Nanobody mutations against toxin ParE1/3/4

The target is toxin ParE1/3/4 from Alphaproteobacteria, possibly a single domain of it: MKLRYSRGALADLEEIFSYIARDNPRAAARLVERIERVSSLIADQPYIGMVTRNARVRRFPIGNYLIVYEIDVDEVIIQYVRHGARRRPWEGER

The starting nanobody, numbered sequentially like the target: QVQLQESGGGLVQAGGSLRLSCAASGSTSSINTMGWYRQAPGKQREFVAISADGGTAYAGSVKGRFTISRDNAKNTVYLQMNSLEPEDTAVYYCNVDIGLDEYWGQGTQVTVSA

Structure prediction before any mutation:
């Protein structure tokens, strides 16, 4: 399937990268590489992720983060990247 | 400083079973995910299974035949491989996420003969 990142996912990635890179730029770079690798896996095998209440939305874990994605007719859309814990420092606007 | 020790590989006939283990030691207080990848000769490394908070995920080619489990007290992940096929022949690598870091084992050979 085609792979696309939502504007929200791109904003999430930028915020996560900036948060981590303040203290550990190499870890921030490695996380982005892992997210890209896992996103390609999801595009190849969309139904491997963990199910949610929404039949079109699934989650896949990477370290402390979850890739939240939607399966559409012809594409996988990375919708959000969320921290697995309750509180997320980069989500401050809620 | 994390060390990964894989075990349980070997030679088995088609239809047989193997159980792989991977024990993590060292600075392991924050293991997030543990999982398995495999690489057959001349092929790219491919995802097999992962265990994390909130559940497990499997590659389509192994779903229903392989089961991942973990013992958090021992920091050990297992892969129960049933109904093995010659196409499952590969080096199997343990993969562990601790905090923001990713660790890989040295690999264990699984060979499935007809």
């Amino acid at each position: 399937m085609k792979l696309r990142y939502s504007r929200g996912a791109l904003a999430d990635l930028e915020e996560i990268f900036s948060y981590i890179a303040r203290d550990n730029p190499r870890a921030a770079a490695r996380l982005v590489e892992r997210i890209e690798r896992v996103s390609s896996l999801i595009a190849d095998q969309p139904y491997i992720g963990m199910v949610t209440r929404n039949a079109r939305v699934r989650r896949f874990p990477i370290g402390n983060y979850l890739i939240v994605y939607e399966i559409d007719v012809d594409e996988v859309i990375i919708q959000y990247v969320r921290h697995g814990a309750r509180r997320r420092p980069w989500e401050g606007e809620r | 400083q994390v060390q990964l020790q894989e075990s349980g590989g070997g030679l088995v006939q088609a239809g047989g079973s193997l159980r792989l283990s991977c024990a993590a030691s060292g600075s392991t207080s924050s293991i997030n995910t543990m999982g398995w990848y495999r690489q057959a000769p001349g092929k790219q490394r491919e995802f097999v299974a992962i265990s994390a908070d909130g559940g497990t995920a499997y590659a389509g080619s192994v779903k229903g035949r392989f089961t991942i489990s973990r013992d958090n007290a021992k920091n050990t992940v297992y892969l129960q491989m049933n109904s093995l096929e010659p196409e499952d022949t590969a080096v199997y690598y343990c993969n562990v996420d601790i905090g923001l870091d990713e660790y890989w084992g040295q690999g264990t050979q699984v060979t499935v003969s007809a």

All structures here are computed, and each mutation's effect is inferred from the modelled interface rather than measured.

Round 1 makes E102D in CDR3, which is expected to reduce affinity relative to the parent, the best design so far and here the starting one. The binder's Glu102 lies against target Arg34 and forms a salt bridge with target Arg37, both on a helix. Aspartate keeps the charge but is a methylene shorter, and the variant cannot be docked with confidence. Reach probably matters here as well as charge.

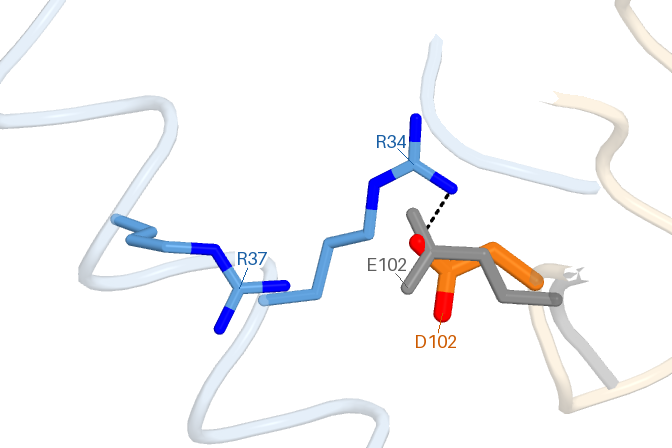
E102D beside target Arg34 and Arg37, with the old side chain in gray, the new one in orange and target residues in blue. Here and below, any dashes link polar atoms that lie close in one sampled model; the description keeps to bonds found in a majority of the models.

Round 2, G55I+Y58F+L100W, gives a poorer predicted binder. In the parent, Gly55 and Tyr58 of CDR2 only graze target Met50 and Ile48, respectively, while Leu100 of CDR3 rests on target Ile20 and Ala27. No reliable pose emerges. Added bulk at 55 or 100 could be responsible, but the mutations cannot be separated.

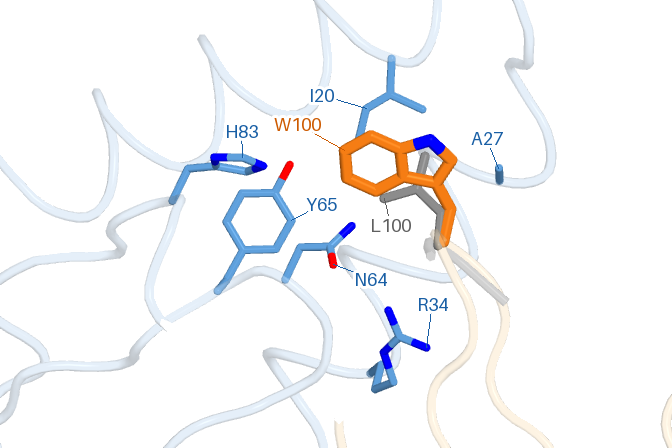
L100W among target Ile20, Ala27, Arg34 and Tyr65.

Round 3 tries L100I alone, and the predicted effect is positive. The binder's Ile100 gives up leucine's packing against target Ile20 and Ala27 and makes a backbone hydrogen bond to target Arg34. Elsewhere, binder Asn32 loses its hydrogen bond to target Asn64, and binder Asp101 its salt bridge with target Arg30. The beta-branched side chain may settle CDR3 differently, though this trade of contacts does not clearly explain the gain. The variant becomes the parent.

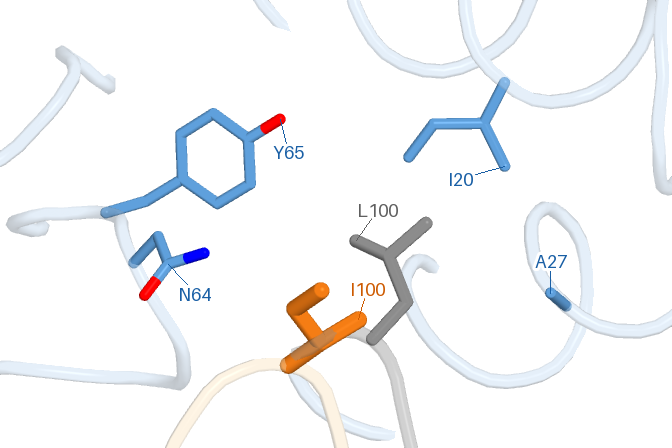
L100I near target Ile20, Ala27, Asn64 and Tyr65.

In round 4, D53P is expected to enhance affinity. Asp53 of CDR2 lies against target Met50. Proline keeps that contact and adds target Pro61, while binder Asp97 picks up packing with target Ile62. A nonpolar ring plausibly suits this hydrophobic surface better than a carboxylate, and it may also stiffen the loop. Pro53 is carried forward.

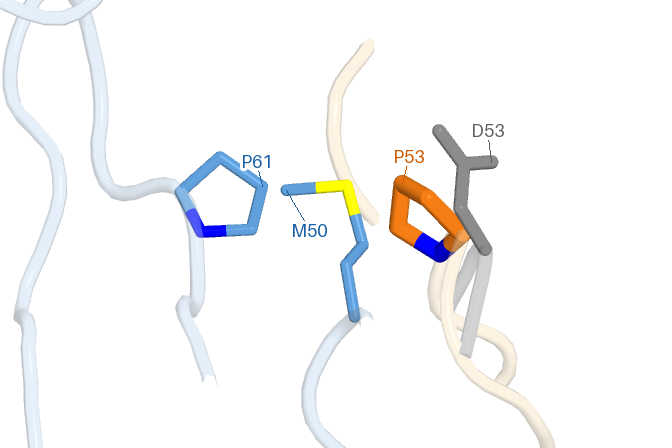
D53P against target Met50 and Pro61.

Round 5 combines S30G+T33N+I98L and yields a much better predicted binder. In CDR1, position 30 makes no lasting contact before or after, while Asn33 keeps threonine's packing on target Phe60 and adds a hydrogen bond to the backbone of target Pro61. In CDR3, Leu98 brushes target Gly63, where isoleucine had no stable contact. Binder Asp97 now packs against target Arg34 and binder Ile100 against target Ile20, and binder Asp101 gains a backbone hydrogen bond to that arginine. Binder Asn32 loses its bond to the backbone of target Gly63. The new bond from Asn33 is an attractive explanation, but no mutation is isolated. All three enter the parent.

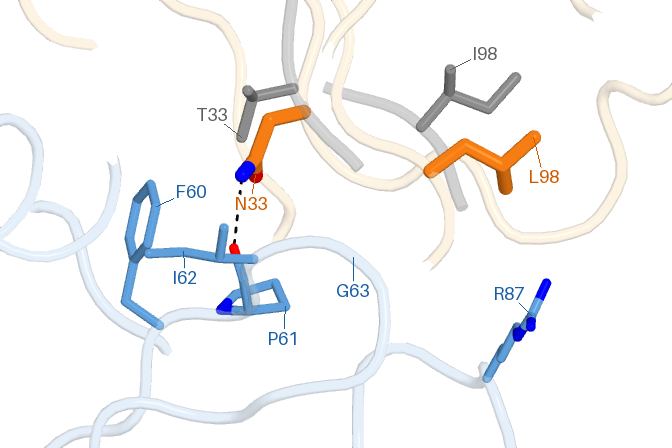
T33N and I98L near target Phe60, Pro61, Ile62 and Gly63.

Y58L, in round 6, leaves predicted affinity about the same. The binder's residue 58 makes a backbone hydrogen bond to target Gln45 as either tyrosine or leucine, and the framework's Tyr37 gains packing against target Arg37. The aromatic ring therefore seems dispensable. The parent keeps Tyr58.

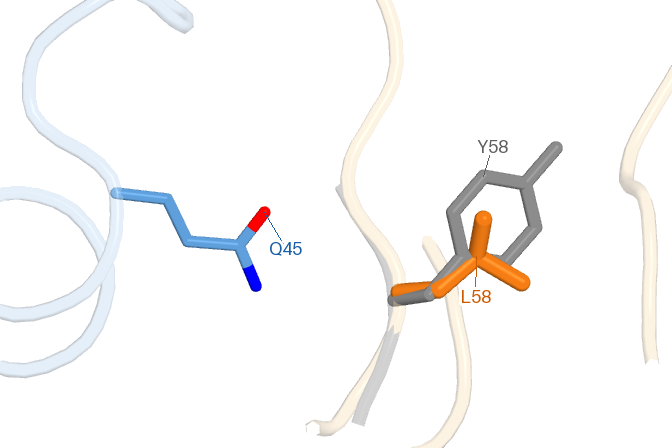
Y58L beside target Gln45.

Round 7 introduces S29D+T56A+D97R, with a strongly negative predicted effect. Binder Ser29 has no persistent contact, and binder Thr56 only skims target Gln45 and Ile48. Binder Asp97, however, packs against target Arg34 and Ile62 and forms a salt bridge with the arginine. The variant has no dependable pose. Placing a positive charge beside target Arg34 is the likeliest cause, although the other mutations may contribute.

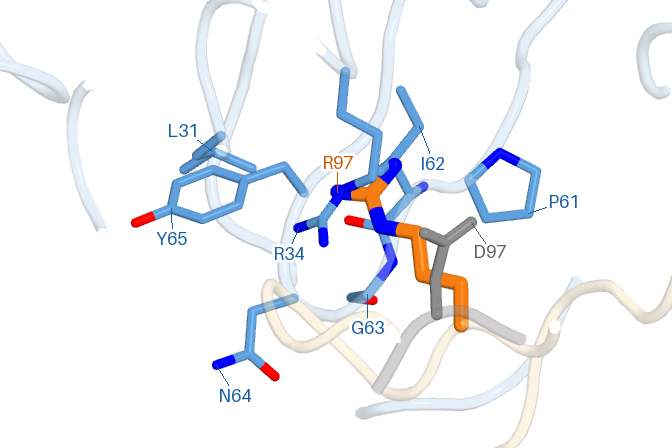
D97R near target Arg34, Ile62 and Gly63, with the variant laid onto the parent's pose.

Round 8, S29H+G55A+I100R, is expected to reduce affinity sharply. Binder Ser29 is free of steady contacts, but Gly55 of CDR2 now shares a main-chain hydrogen bond with target Ile48, and Ile100 of CDR3 packs on target Ile20 and bonds through its backbone to target Arg34. The placement of the variant is uncertain. A methyl at 55 might crowd the backbone pairing, and arginine at 100 brings positive charge to a nonpolar contact near a target arginine. Either could account for the loss.

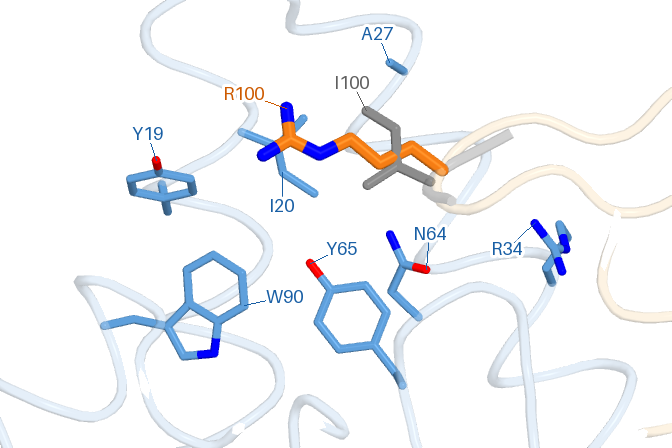
I100R among target Ile20, Ala27, Arg34 and Tyr65.

With N32D+N33S+G55S, round 9 produces a far poorer predicted binder. In the parent, Asn32 rests on target Pro61, Asn33 engages target Phe60 and the Pro61 backbone, and Gly55 pairs with the backbone of target Ile48. No trustworthy complex is modelled. Serine may be too short to replace Asn33, but CDR1 and CDR2 change together, so the cause remains open.

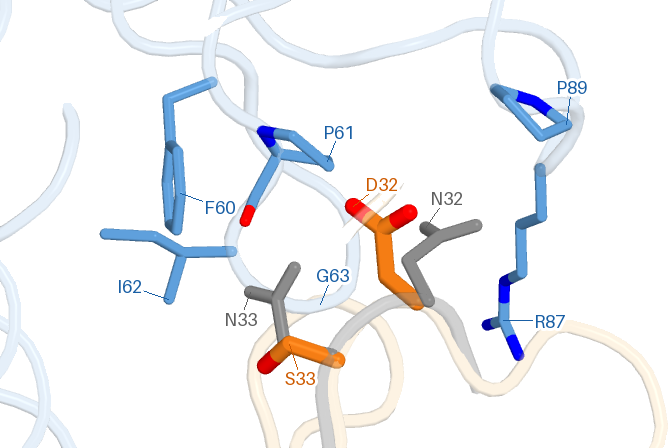
N32D and N33S near target Phe60, Pro61 and Gly63, with the variant laid onto the parent's pose.

Round 10 makes E102G, and the predicted effect is strongly negative. Removing the binder's glutamate side chain eliminates the salt bridge with target Arg37 and leaves only a glancing contact with target Arg34. The nanobody shifts: its Asn32 and Asn33 lose their hold on target Phe60 and Pro61, its Asn33 bonds to the backbone of target Gly63 instead, and its framework Phe47 gains target Ile48 and Phe60. Glu102 appears to help position the whole binder.

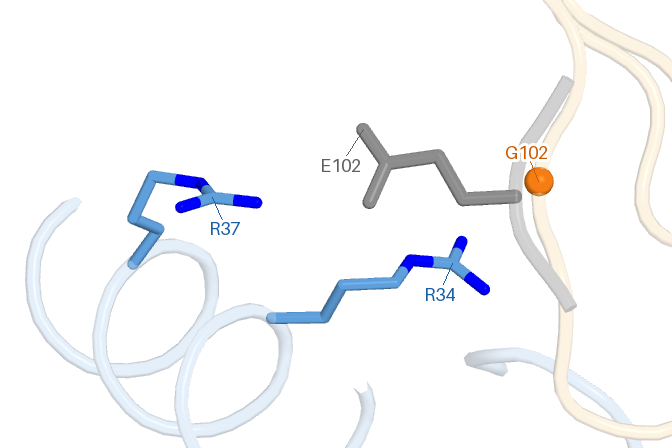
E102G beside target Arg34 and Arg37.

In round 11, D97Y is expected to lower affinity greatly. Tyrosine removes the binder carboxylate that pairs with target Arg34 and puts a large ring where aspartate fits against that arginine and target Ile62. No convincing pose is found. This single mutation shows that position 97 is sensitive, without distinguishing lost charge from excess size.

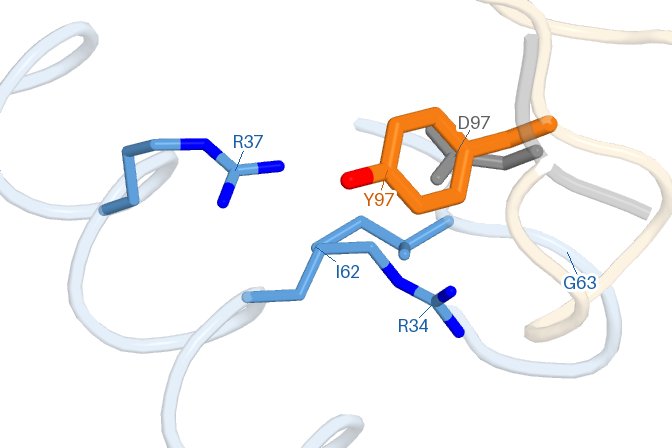
D97Y near target Arg34, Arg37 and Ile62, with the variant laid onto the parent's pose.

Round 12 tests N32Y, which has essentially no predicted effect. Asparagine and tyrosine at this CDR1 position both lie against target Pro61. The site seems to have room for a ring but offers no evident reward for it, and the parent retains Asn32.

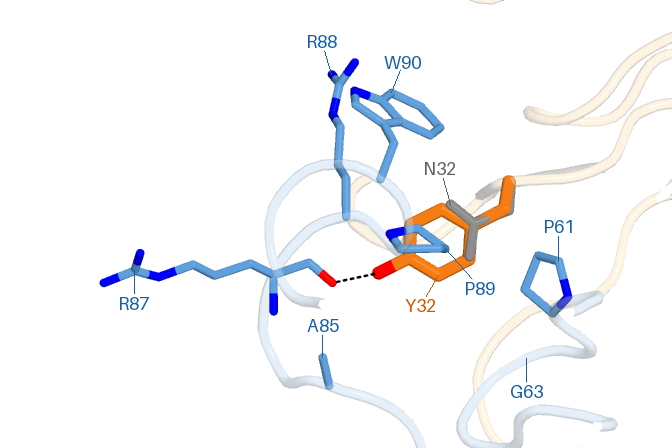
N32Y near target Pro61, Gly63, Arg87 and Pro89.

A52F, in round 13, makes a poorer predicted binder. Ala52 of CDR2 sits against target Ile48 and Phe60, whereas phenylalanine contacts target Met50, Pro61 and Leu66 in a shifted pose. Binder Ile50 gains packing on target Phe60, but binder Asn32 leaves target Pro61, and binder Asn33 loses Phe60 and moves its hydrogen bond from the target's Pro61 backbone to Gly63. The ring probably does not fit alanine's space, and its new hydrophobic contacts fail to compensate.

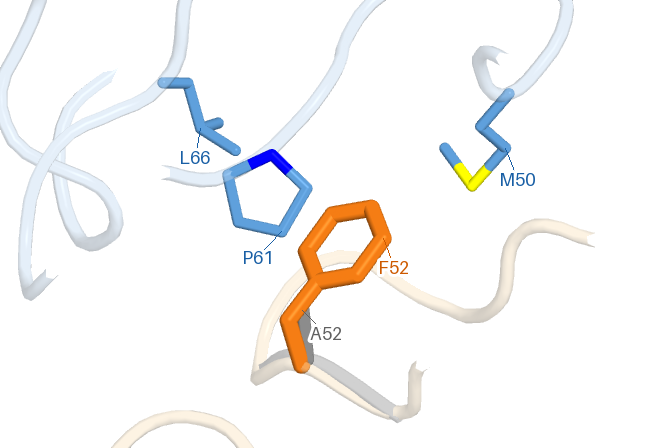
A52F among target Met50, Pro61 and Leu66, with the parent laid onto the new pose.

Round 14 applies D97E+I100V+D101G to CDR3 and is expected to reduce affinity substantially. Binder Glu97 keeps the salt bridge with target Arg34, but trades packing on that arginine and Ile62 for packing and a hydrogen bond at target Gly63. Binder Val100 preserves isoleucine's contacts, while binder Gly101 loses aspartate's backbone bond to target Arg34. The pose moves, and CDR1 again slides from target Phe60 and Pro61 toward Gly63. Blame cannot be assigned to one mutation, but retaining the salt bridge is evidently not enough.

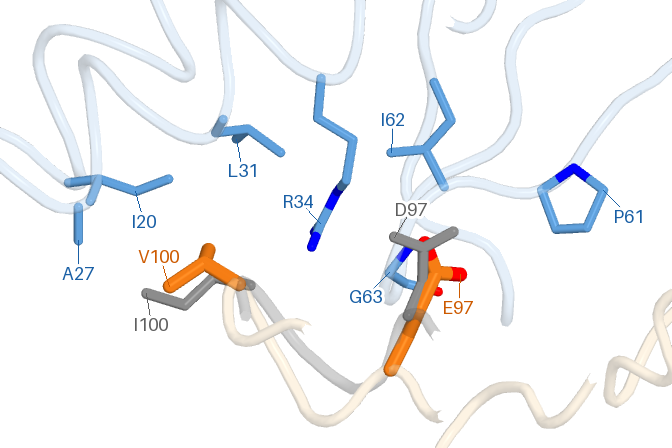
D97E and I100V near target Ile20, Arg34, Ile62 and Gly63.

Round 15, E102T, gives a much poorer predicted binder. Threonine is short and neutral, makes no salt bridge with target Arg37 and scarcely reaches target Arg34. The nanobody shifts, with its Asn32 and Asn33 leaving target Phe60 and Pro61 for the Gly63–Asn64 loop. Together with the aspartate and glycine variants, this suggests that position 102 needs both length and negative charge.

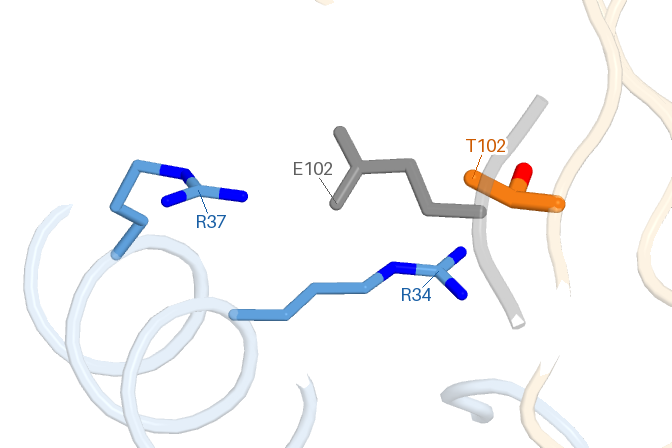
E102T beside target Arg34 and Arg37.

For P53A in round 16, the predicted effect is large and negative. The binder's Ala53 still touches target Met50 but loses target Pro61. In CDR3, Asp97 loses its packing against target Arg34, and a backbone hydrogen bond to that arginine passes from Ile100 to Gly99. Since proline outperforms both aspartate and alanine, its benefit probably comes from the ring's shape or rigidity, beyond simply lacking a charge.

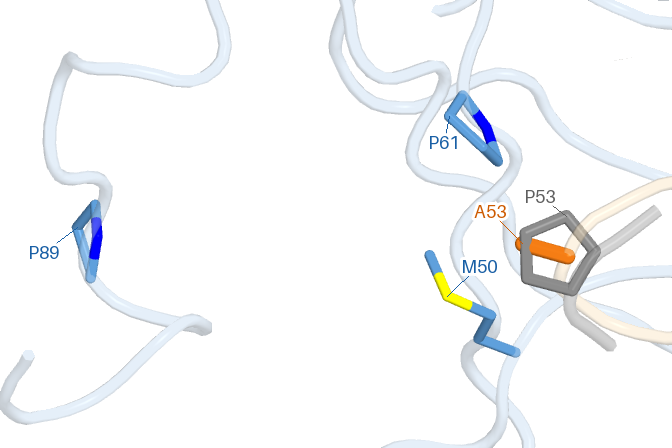
P53A near target Met50, Pro61 and Pro89.

Round 17 takes G55S alone, which is expected to reduce affinity. Binder Ser55 packs against target Ile48 and hydrogen-bonds to its backbone, replacing glycine's bond between the main chains. Binder Ala52 loses target Ile48, and binder Pro53 loses target Met50. Even a small side chain seems to disturb the seating of CDR2, consistent with the combinations carrying isoleucine or alanine here. The loss is milder than in round 9, suggesting that the CDR1 mutations there add a cost of their own.

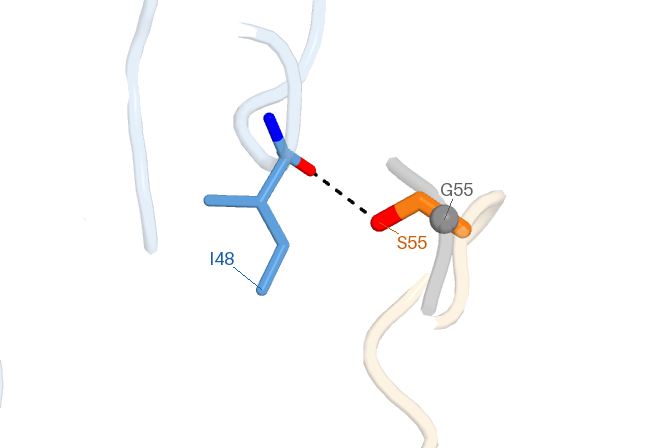
G55S against target Ile48.

Round 18 brings together N32D+N33S+Y58A, and the variant is a far poorer predicted binder. Binder Asp32 moves from target Pro61 to Gly63 and Asn64, binder Ser33 holds no steady contact, and binder Ala58 loses the backbone bond to target Gln45, only grazing target Ile48. In the shifted pose, binder Tyr37 loses its hydrogen bond to target Arg37, and binder Ala52 yields target Ile48 and Phe60 to framework Phe47. As positions 32 and 58 each tolerate another substitution, suspicion falls on N33S, though the aspartate and alanine are not tested alone.

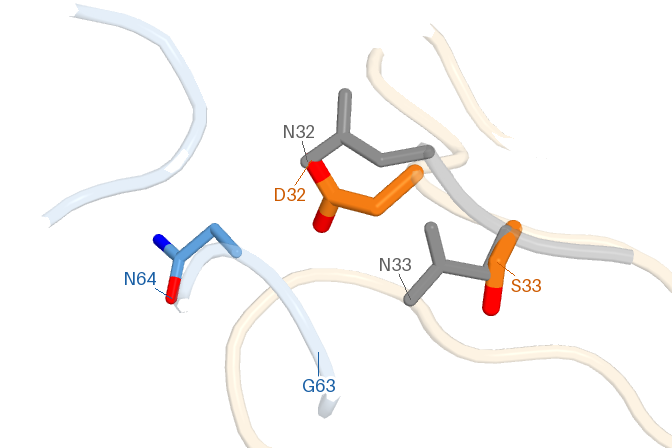
N32D and N33S near target Gly63 and Asn64, with the parent laid onto the new pose.

In round 19, I50P is expected to reduce affinity severely. The binder's Ile50, at the start of CDR2, only lightly touches target Leu41, Ile48 and Phe60, yet the variant cannot be placed reliably. Such slight contacts hardly explain the result. Proline lacks a backbone NH and may distort the strand that supports the loop.

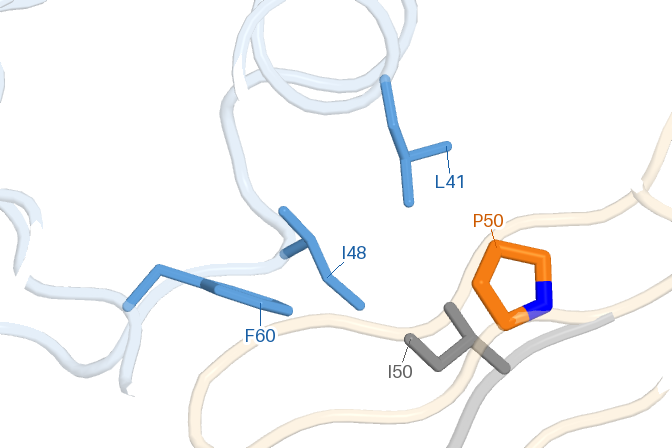
I50P near target Leu41, Ile48 and Phe60, with the variant laid onto the parent's pose.

The best design overall is that of round 5, carrying S30G+T33N+D53P+I98L+L100I. It is a far better predicted binder than the starting nanobody, and its interface is modelled with confidence.

Its sequence is: QVQLQESGGGLVQAGGSLRLSCAASGSTSGINNMGWYRQAPGKQREFVAISAPGGTAYAGSVKGRFTISRDNAKNTVYLQMNSLEPEDTAVYYCNVDLGIDEYWGQGTQVTVSA

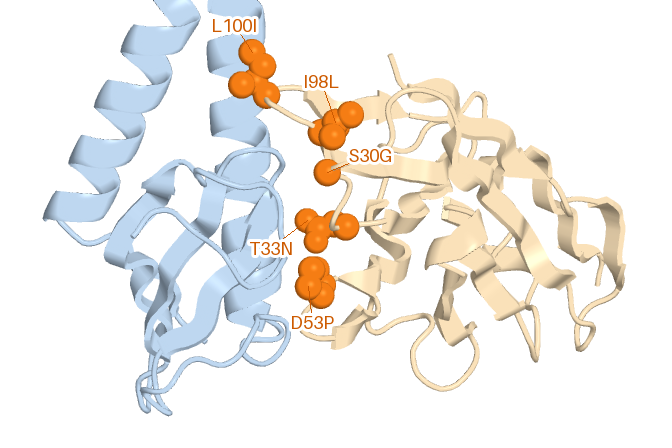
The final complex, with the target in pale blue, the binder in pale orange and side chains that differ from the start as orange spheres.

The predictions favor a binder that meets the target's Arg34 and Arg37 with acidic side chains of suitable length: aspartate at binder position 97 and glutamate at 102. Backbone hydrogen bonds from binder Ile100 and Asp101 to target Arg34, and from binder Gly99 to target Asn64, accompany these salt bridges. At binder position 100, isoleucine is preferred to leucine and rests on target Ile20.

On the hydrophobic surface formed by target Ile48, Met50, Phe60 and Pro61, the predictions favor a compact CDR2, with alanine at 52, proline at 53 and glycine at 55 to pair with the target backbone. Binder Asn33 bonds to the backbone of target Pro61 and looks worth keeping, although its contribution is never isolated. Framework Tyr37 and Phe47 contact target Arg37 and Leu41, and binder Ala57 lies against target Gln45 and Ile48. Binder positions 32 and 58 offer some freedom, accepting tyrosine and leucine, respectively.

The predictions argue against shortening or neutralizing the binder's Glu102, putting a ring at 52 or 97, replacing Pro53, adding a side chain at 55 or placing proline at 50. Arginine at 97 or 100 also looks unfavorable, though it appears only in combinations. A useful warning sign is CDR1 drifting from target Phe60 and Pro61 toward Gly63, which repeatedly accompanies weaker predicted binding even when new contacts form.